Q: The target is bacterial 5-hydroxyisourate hydrolase: MKRLTTHVLDTAKGKPGSNIKIELYSLQNGRELIKTLTTNSDGRTDEPLLEGDAFNHGQWELVFHVGNYFSETQNTDATMPFLDEIPLRFSISSDAHYHVPLLVSPWSYSTYRGS

The starting design is a 94-residue minibinder: QDPTFEDLQSEKAFRFLRTAVEDGDALIEVRVYRFKGRDYVIINYYFATREDAEKRLAYLKENENAKDMLAIGEVKRDKEDPDYFYVSRLWGNV

Predicted starting complex, target first:
């Protein structure tokens, strides 16, 4: 079923990245905020970022707000964290499930199209 | 049908990530595997002493098992660089 989903893994502590704010933007006509969600205790969102009629081909951006998460959990600098907002820009070009996980520590991150 | 560490030893990881941890903690290595159509992550935490690796093992065991946190491995000496020890965390259904 066509949908957009994510999953946040805190690789420094080996646990889900919970209570992290995620913003979804469409980039089709400027940069338009479409949805704001927070990760649950499993590091997922309780609903897909896109599903049904909201799922459209085009350019998208997810912004993960990790700064406060790391400052509260790992004693990083709360005022000027190395990683604060992590933008991931990607294209949706088919009617499929797009899973875009974030593997993140205070010093680096990686994403890929999951399954 | 989640895999064990042993099941994934014969698989090829399709994504690697390495990072250092502040204050001389672990080198963190993340390997992503695809197994029977699902993705799994092994995180290896490397330390210069067995004592520090054992402290990380205790930390991982004390922290709550989320639904997708499948296993924690025992402390092992690294075969590639025997000056180092590591502990592993298996996360499922990424």
């Amino acid at each position: 079923m066509k949908r957009l989903t994510t999953h946040v893994l805190d690789t420094a502590k080996g646990k889900p990245g919970s209570n992290i704010k995620i913003e979804l933007y469409s980039l089709q006509n400027g940069r338009e905020l479409i949805k704001t969600l927070t990760t649950n205790s499993d590091g997922r969102t309780d609903e897909p970022l896109l599903e049904g009629d909201a799922f459209n081909h085009g350019q998208w951006e997810l912004v993960f707000h990790v700064g406060n998460y790391f400052s509260e959990t790992q004693n990083t600098d709360a005022t000027m964290p190395f990683l604060d907002e992590i933008p991931l820009r990607f294209s949706i070009s088919s009617d499929a499930h797009y899973h875009v996980p974030l593997l993140v520590s205070p010093w680096s991150y990686s994403t890929y199209r999951g399954s | 049908q989640d895999p064990t560490f042993e099941d994934l030893q014969s698989e090829k990881a399709f994504r690697f990530l390495r990072t250092a941890v502040e204050d001389g903690d672990a080198l963190i290595e993340v390997r992503v595997y695809r197994f029977k159509g699902r993705d799994y992550v092994i995180i290896n935490y490397y330390f210069a002493t067995r004592e520090d690796a054992e402290k990380r093992l205790a930390y991982l065991k004390e922290n709550e098992n989320a639904k997708d946190m499948l296993a924690i491995g025992e402390v092992k000496r690294d075969k590639e660089d025997p000056d180092y020890f590591y502990v592993s965390r298996l996360w499922g259904n990424v």

Where do they meet?

A: The binder's strands, helped by a helix and loops, cover target residues L9 to P16 and much of H99 to S115, with target D42 and R44 alongside. All structures and outcomes here are computed predictions, not laboratory measurements. Mutations carry forward only when they improve on the best design so far.

Q: Binder Y45 hydrogen-bonds to the target backbone at T11 and G14, and binder R56 at A12. Does Y45N+R56L undermine the design?

A: Yes, the prediction worsens. N45 bonds to target A12, but L56 loses contact. The shorter side chains probably cannot span this loop.

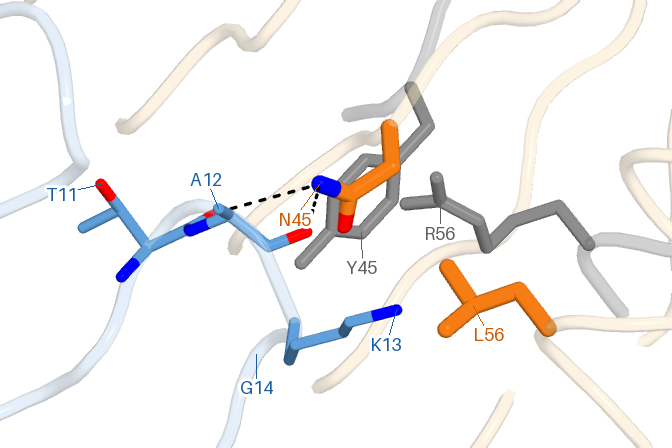
Y45N+R56L beside target T11 to G14, with old side chains gray, new ones orange and target residues blue. In every panel, a dashed line is a polar contact in that particular model; a bond that most other predictions lack is treated as absent in the text.

Q: Binder V21 rests on target W107, and binder V32 on target Y112. How would binding shift with V21E+V32L?

A: It would probably not shift. L32 adds target L103 while E21 loosens from target W107, perhaps an even trade.

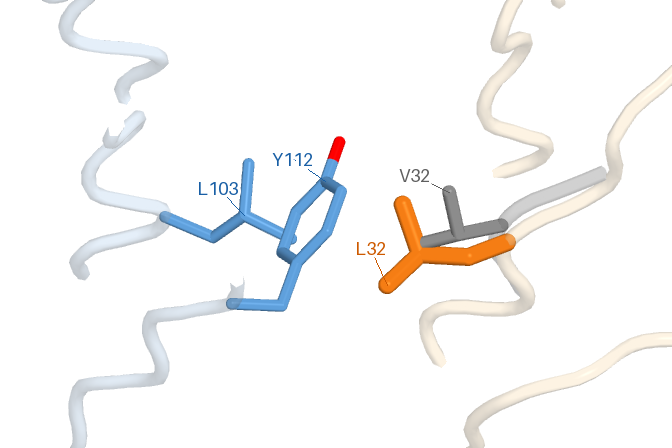
V32L beside target L103 and Y112.

Q: Binder V41 grazes target L9, and binder K67 forms a salt bridge with target D42. Could V41F+K67I weaken the interaction?

A: Yes, it is predicted to. F41 packs against target L9, L103 and Y112, but the salt bridge disappears. That loss or crowding could be responsible.

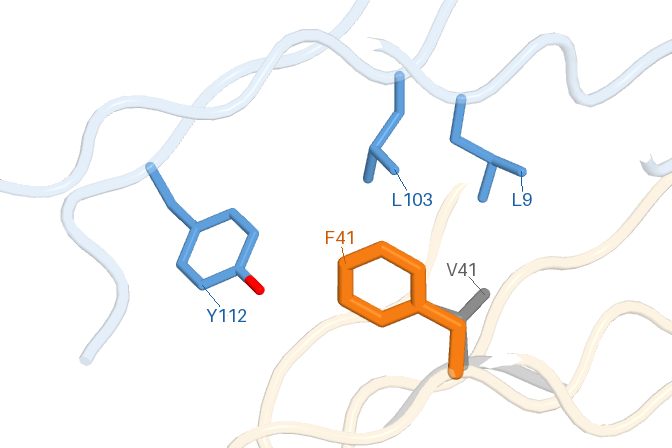
V41F beside target L9, L103 and Y112.

Q: Binder L17 skims target S108 to S110, and binder Y45 holds the target's T11 loop. Which way would L17M+Y45Q move binding?

A: Downward, in the prediction. M17 meets target L103, Y109 and S110, but Q45 has no stable contact. Losing tyrosine's bonds probably outweighs the added packing.

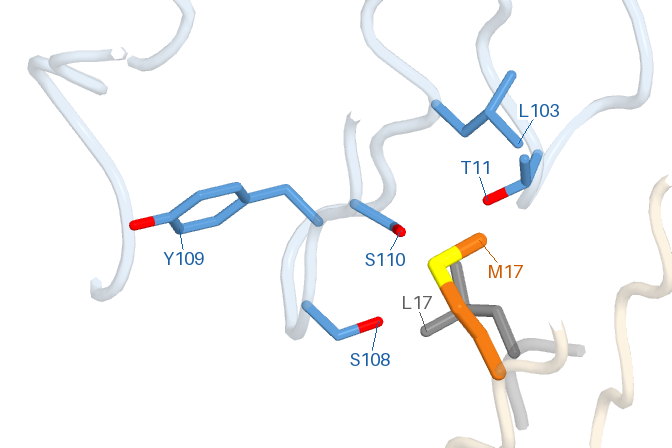
L17M beside target L103 and S108 to S110.

Q: The binder's loop residues A66 and K67 touch target P16 and D42. Does A66F+K67F undermine that?

A: No, it is predicted to keep pace. F66 adds target K15 and F67 stays against target D42, so packing may offset the lost salt bridge.

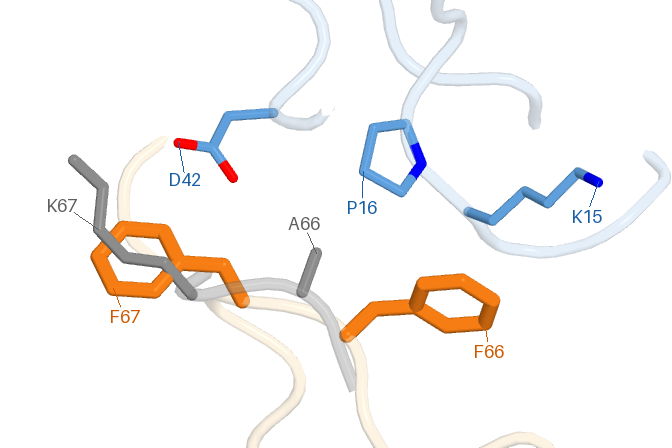
A66F+K67F beside target K15, P16 and D42.

Q: Binder I28 sits against target A12, in the loop that binder Y45 holds. How would binding shift with I28R+Y45Q?

A: It is expected to weaken greatly. The binder cannot be placed reliably, so no contacts explain why.

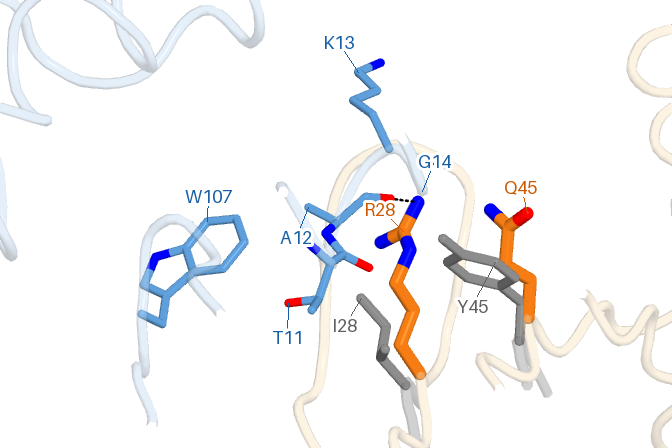
I28R+Y45Q with target T11 to G14 and W107.

Q: Binder L17 and R38 only brush target S108 to S110 and S115, respectively. Could L17Q+R38K weaken the interaction?

A: Unlikely; predicted binding strengthens, and both carry forward. Q17 hydrogen-bonds to target S108, K38 stays peripheral, and binder T19 meets target W107. An amide plausibly suits this serine-rich strand, though neither mutation is isolated.

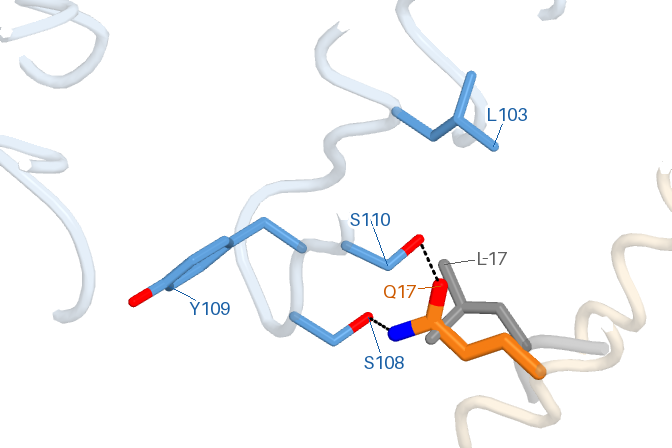
L17Q beside target S108 to S110.

Q: Binder D39 hydrogen-bonds to target S115, and binder K67 leans on target D42. Where would D39G+K67I move binding?

A: Downward, as modelled. I67 still touches target D42, but G39 loses the bonds, probably because it has no side chain to offer.

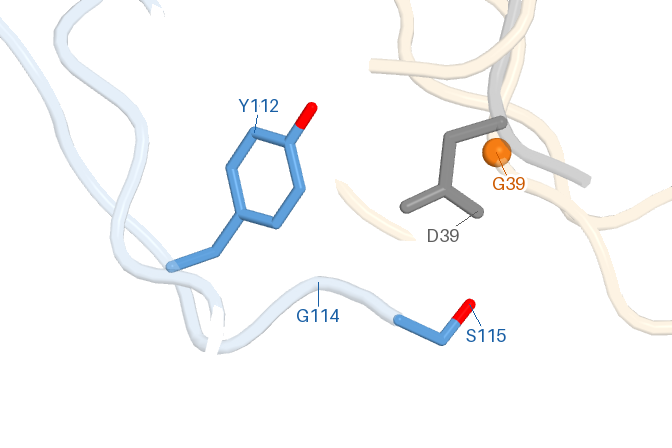
D39G beside target Y112, G114 and S115.

Q: Binder R34 grazes the target's tail, while the binder's terminal V94 contacts target L9, P101 and H99. Does R34L+V94E undermine that?

A: Yes, the prediction worsens. Both new residues make only faint contact. A charged side chain probably fits poorly against target L9 and P101.

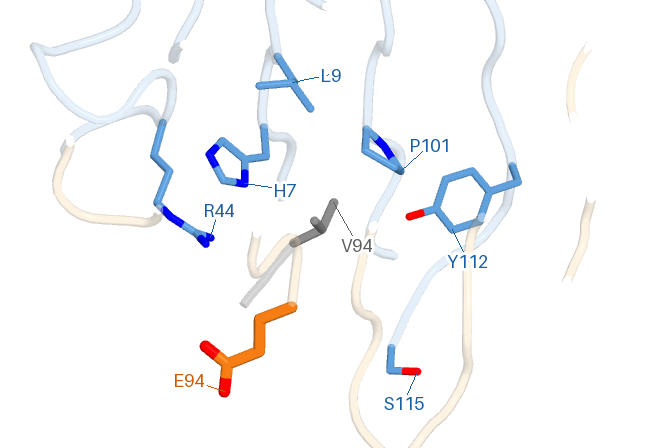
V94E beside target L9, R44 and P101.

Q: Binder A20 skims target W107, and binder W91 covers target L9 and G14 to P16. How would binding shift with A20S+W91L?

A: It is expected to weaken. S20 changes little, and L91 retains only target G14. Leucine seems too small to replace the broad ring.

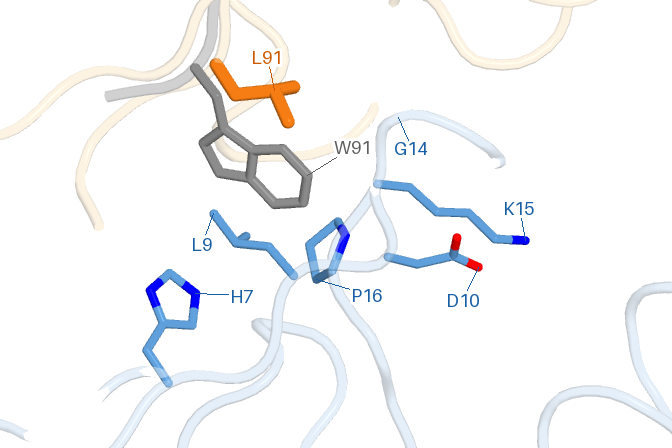
W91L beside target L9 and G14 to P16.

Q: Binder Q17 bonds to target S108, and the binder's helical L60 brushes target K13. Could Q17G+L60F weaken the interaction?

A: Yes, that is the prediction. F60 adds little, G17 loses the bond, and nearby binder residues leave target Y112 and W107. Glycine may loosen the binder's first strand.

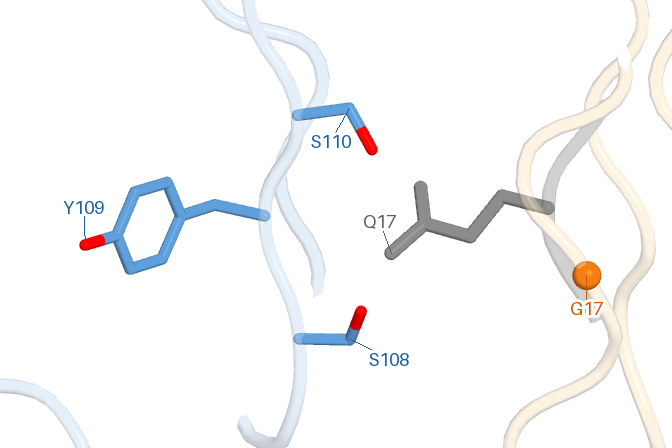
Q17G beside target S108 to S110.

Q: With binder L60 near target K13 and binder V94 against target L9 and P101, which way would L60Y+V94D move binding?

A: Downward, by prediction. Y60 remains marginal, and D94 bonds through its backbone to target R44 but loses valine's packing. Again, an acid seems unsuited to this nonpolar patch.

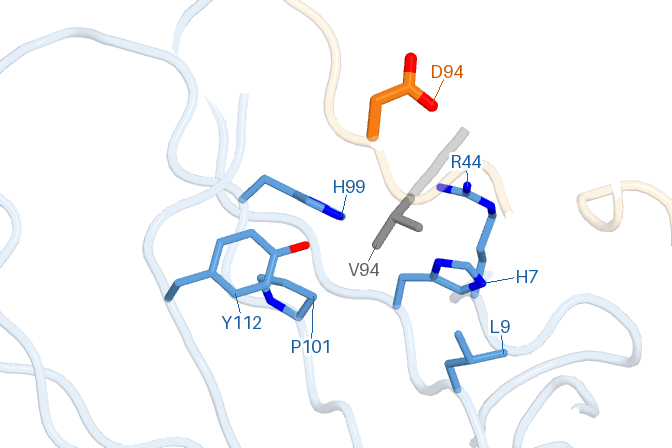
V94D beside target L9, R44 and P101.

Q: Binder Y45 and R56 still bond to the backbone of the target's T11 loop. Does Y45K+R56K undermine that?

A: Yes, the predicted loss is large. K45 bonds to target A12 instead, and K56 just grazes target K13. Flexible lysines apparently cannot reproduce the original bonding geometry.

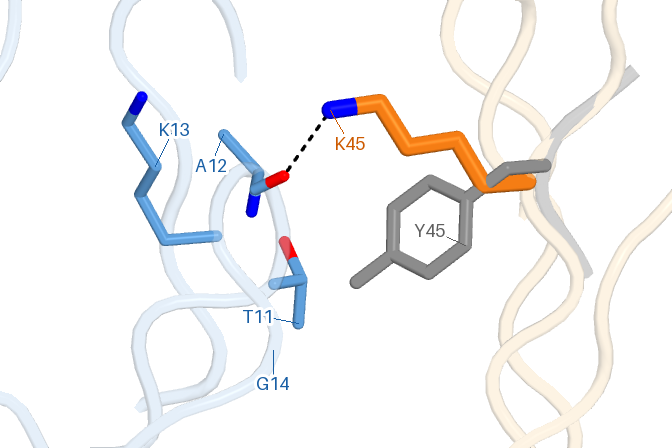
Y45K beside target T11 to G14.

Q: Binder K67 touches target D42, and binder V94 touches target L9, P101 and H99. How would binding shift with K67R+V94A?

A: No shift is expected. R67 forms a salt bridge with target D42, while A94 loses packing but keeps its backbone bond to target H99. The changes may cancel, or alanine may suffice.

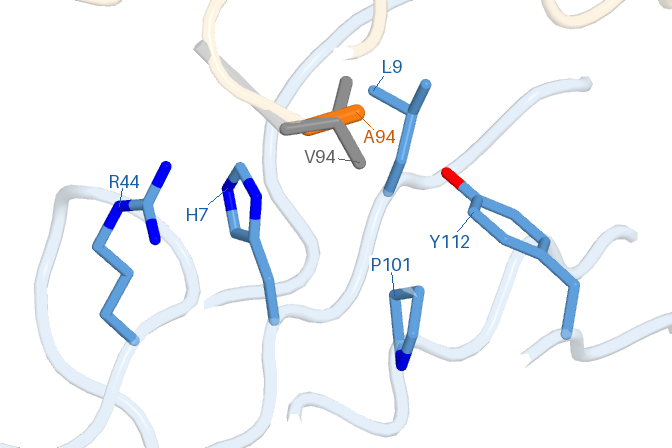
V94A beside target L9 and P101.

Q: Binder V41 now lies against target L9, and binder K67 against target D42. Could V41F+K67N weaken the interaction?

A: Yes, predicted binding falls sharply. F41 adds target L103 while N67 nearly leaves target D42. These contacts hardly explain so large a drop, though the ring may strain the fit.

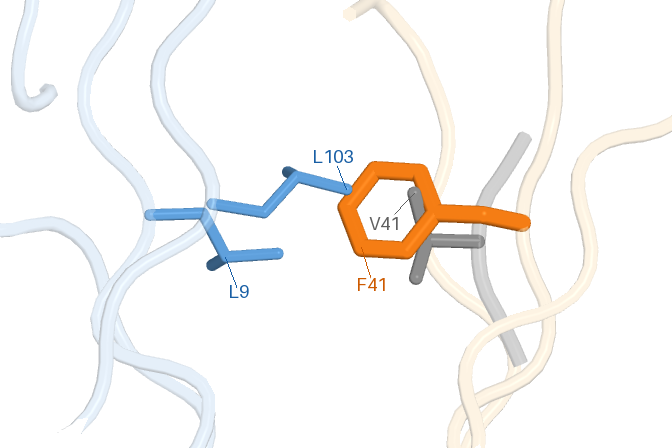
V41F beside target L9 and L103.

Q: Binder E22 skims target W107, and binder D39 bonds to target S115. Where would E22I+D39Q move binding?

A: Far upward in the prediction, and both carry forward. Q39 keeps the bonds and adds target Y112 and G114. I22 makes little contact, but binder F16, Q17 and V21 gain target Y112, T111 and S108, respectively. Either the added packing or a resettled first strand could contribute.

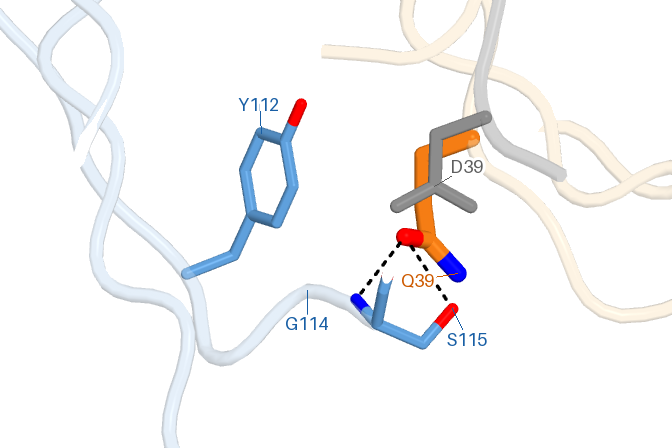
D39Q beside target Y112, G114 and S115.

Q: Binder K67 meets target D42, and binder W91 spans target L9 and G14 to P16. Does K67R+W91L undermine the best design so far?

A: Yes, the prediction is far worse. L91 retains only target L9, and R67 approaches the like-charged target R44. Losing the ring is the likelier cause, since R67 is tolerated alongside V94A, but repulsion may add to it.

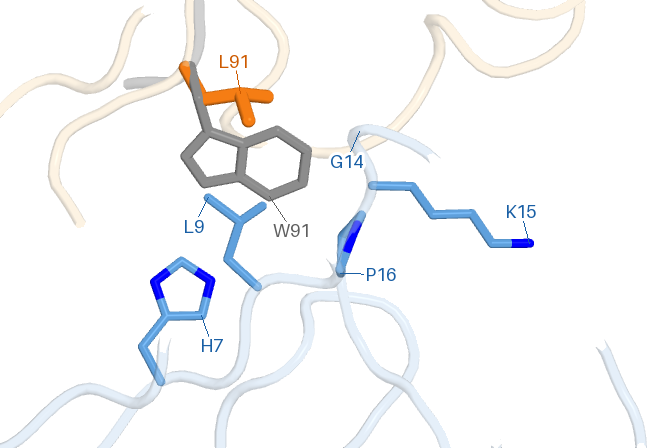
W91L beside target L9 and G14 to P16.

Q: Binder Q39 contacts target Y112, G114 and S115, and binder R89 bonds to the backbone of target G14. Could Q39D+R89Q weaken the interaction?

A: Unlikely; it is predicted to strengthen, and both carry forward. The restored D39 still bonds to target S115, Q89 still bonds to target G14, and binder Y59 gains a bond to target K13. Removing positive charge near target K13 and K15 may help.

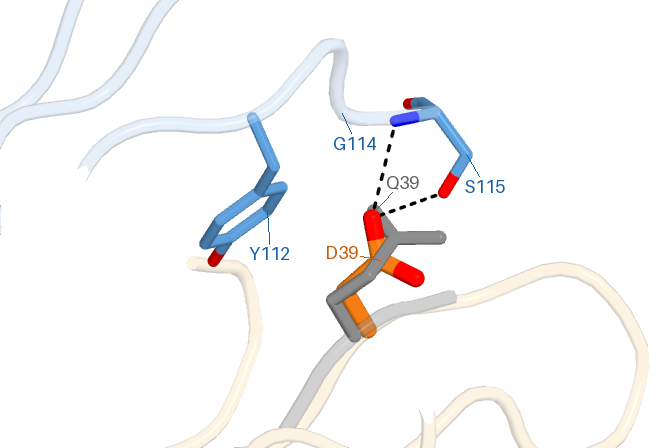
Q39D beside target Y112, G114 and S115.

Q: The binder's loop residues E64 and D81 have no lasting target contact. Which way would E64I+D81N move binding?

A: Neither; predicted binding stays put. I64 reaches target G14 and N81 stays clear, so this extra contact seems to matter little.

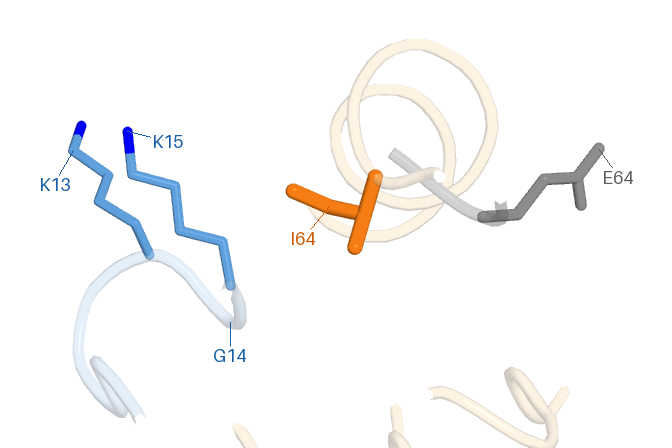
E64I beside target K13, G14 and K15.

Q: Which design is best overall?

A: The one carrying L17Q+E22I+R38K+R89Q, with a confidently modelled interface and predicted binding far better than the start: QDPTFEDLQSEKAFRFQRTAVIDGDALIEVRVYRFKGKDYVIINYYFATREDAEKRLAYLKENENAKDMLAIGEVKRDKEDPDYFYVSQLWGNV

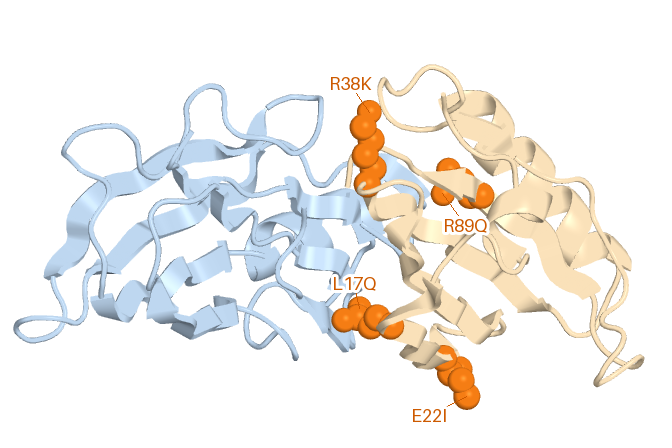
The final complex, with the target pale blue, the binder pale orange and side chains that differ from the start as orange spheres.

Q: What does this target want from a binder?

A: The predictions favor side chains that hydrogen-bond to the backbone of target T11 to G14: binder Y45, R56, Y59 and a neutral Q89. They also favor a broad aromatic at binder position 91, over target L9 and P16, an amide at 17 facing target S108 to T111, and aspartate or glutamine at 39 for target S115. Small nonpolar residues suit binder positions 41 and 94, while isoleucine at 22 may help indirectly.

They disfavor replacing binder Y45 or shrinking W91, and placing glycine at 17 or 39, phenylalanine at 41 or an acid at 94. Because the mutations come in pairs, each of these preferences remains an inference.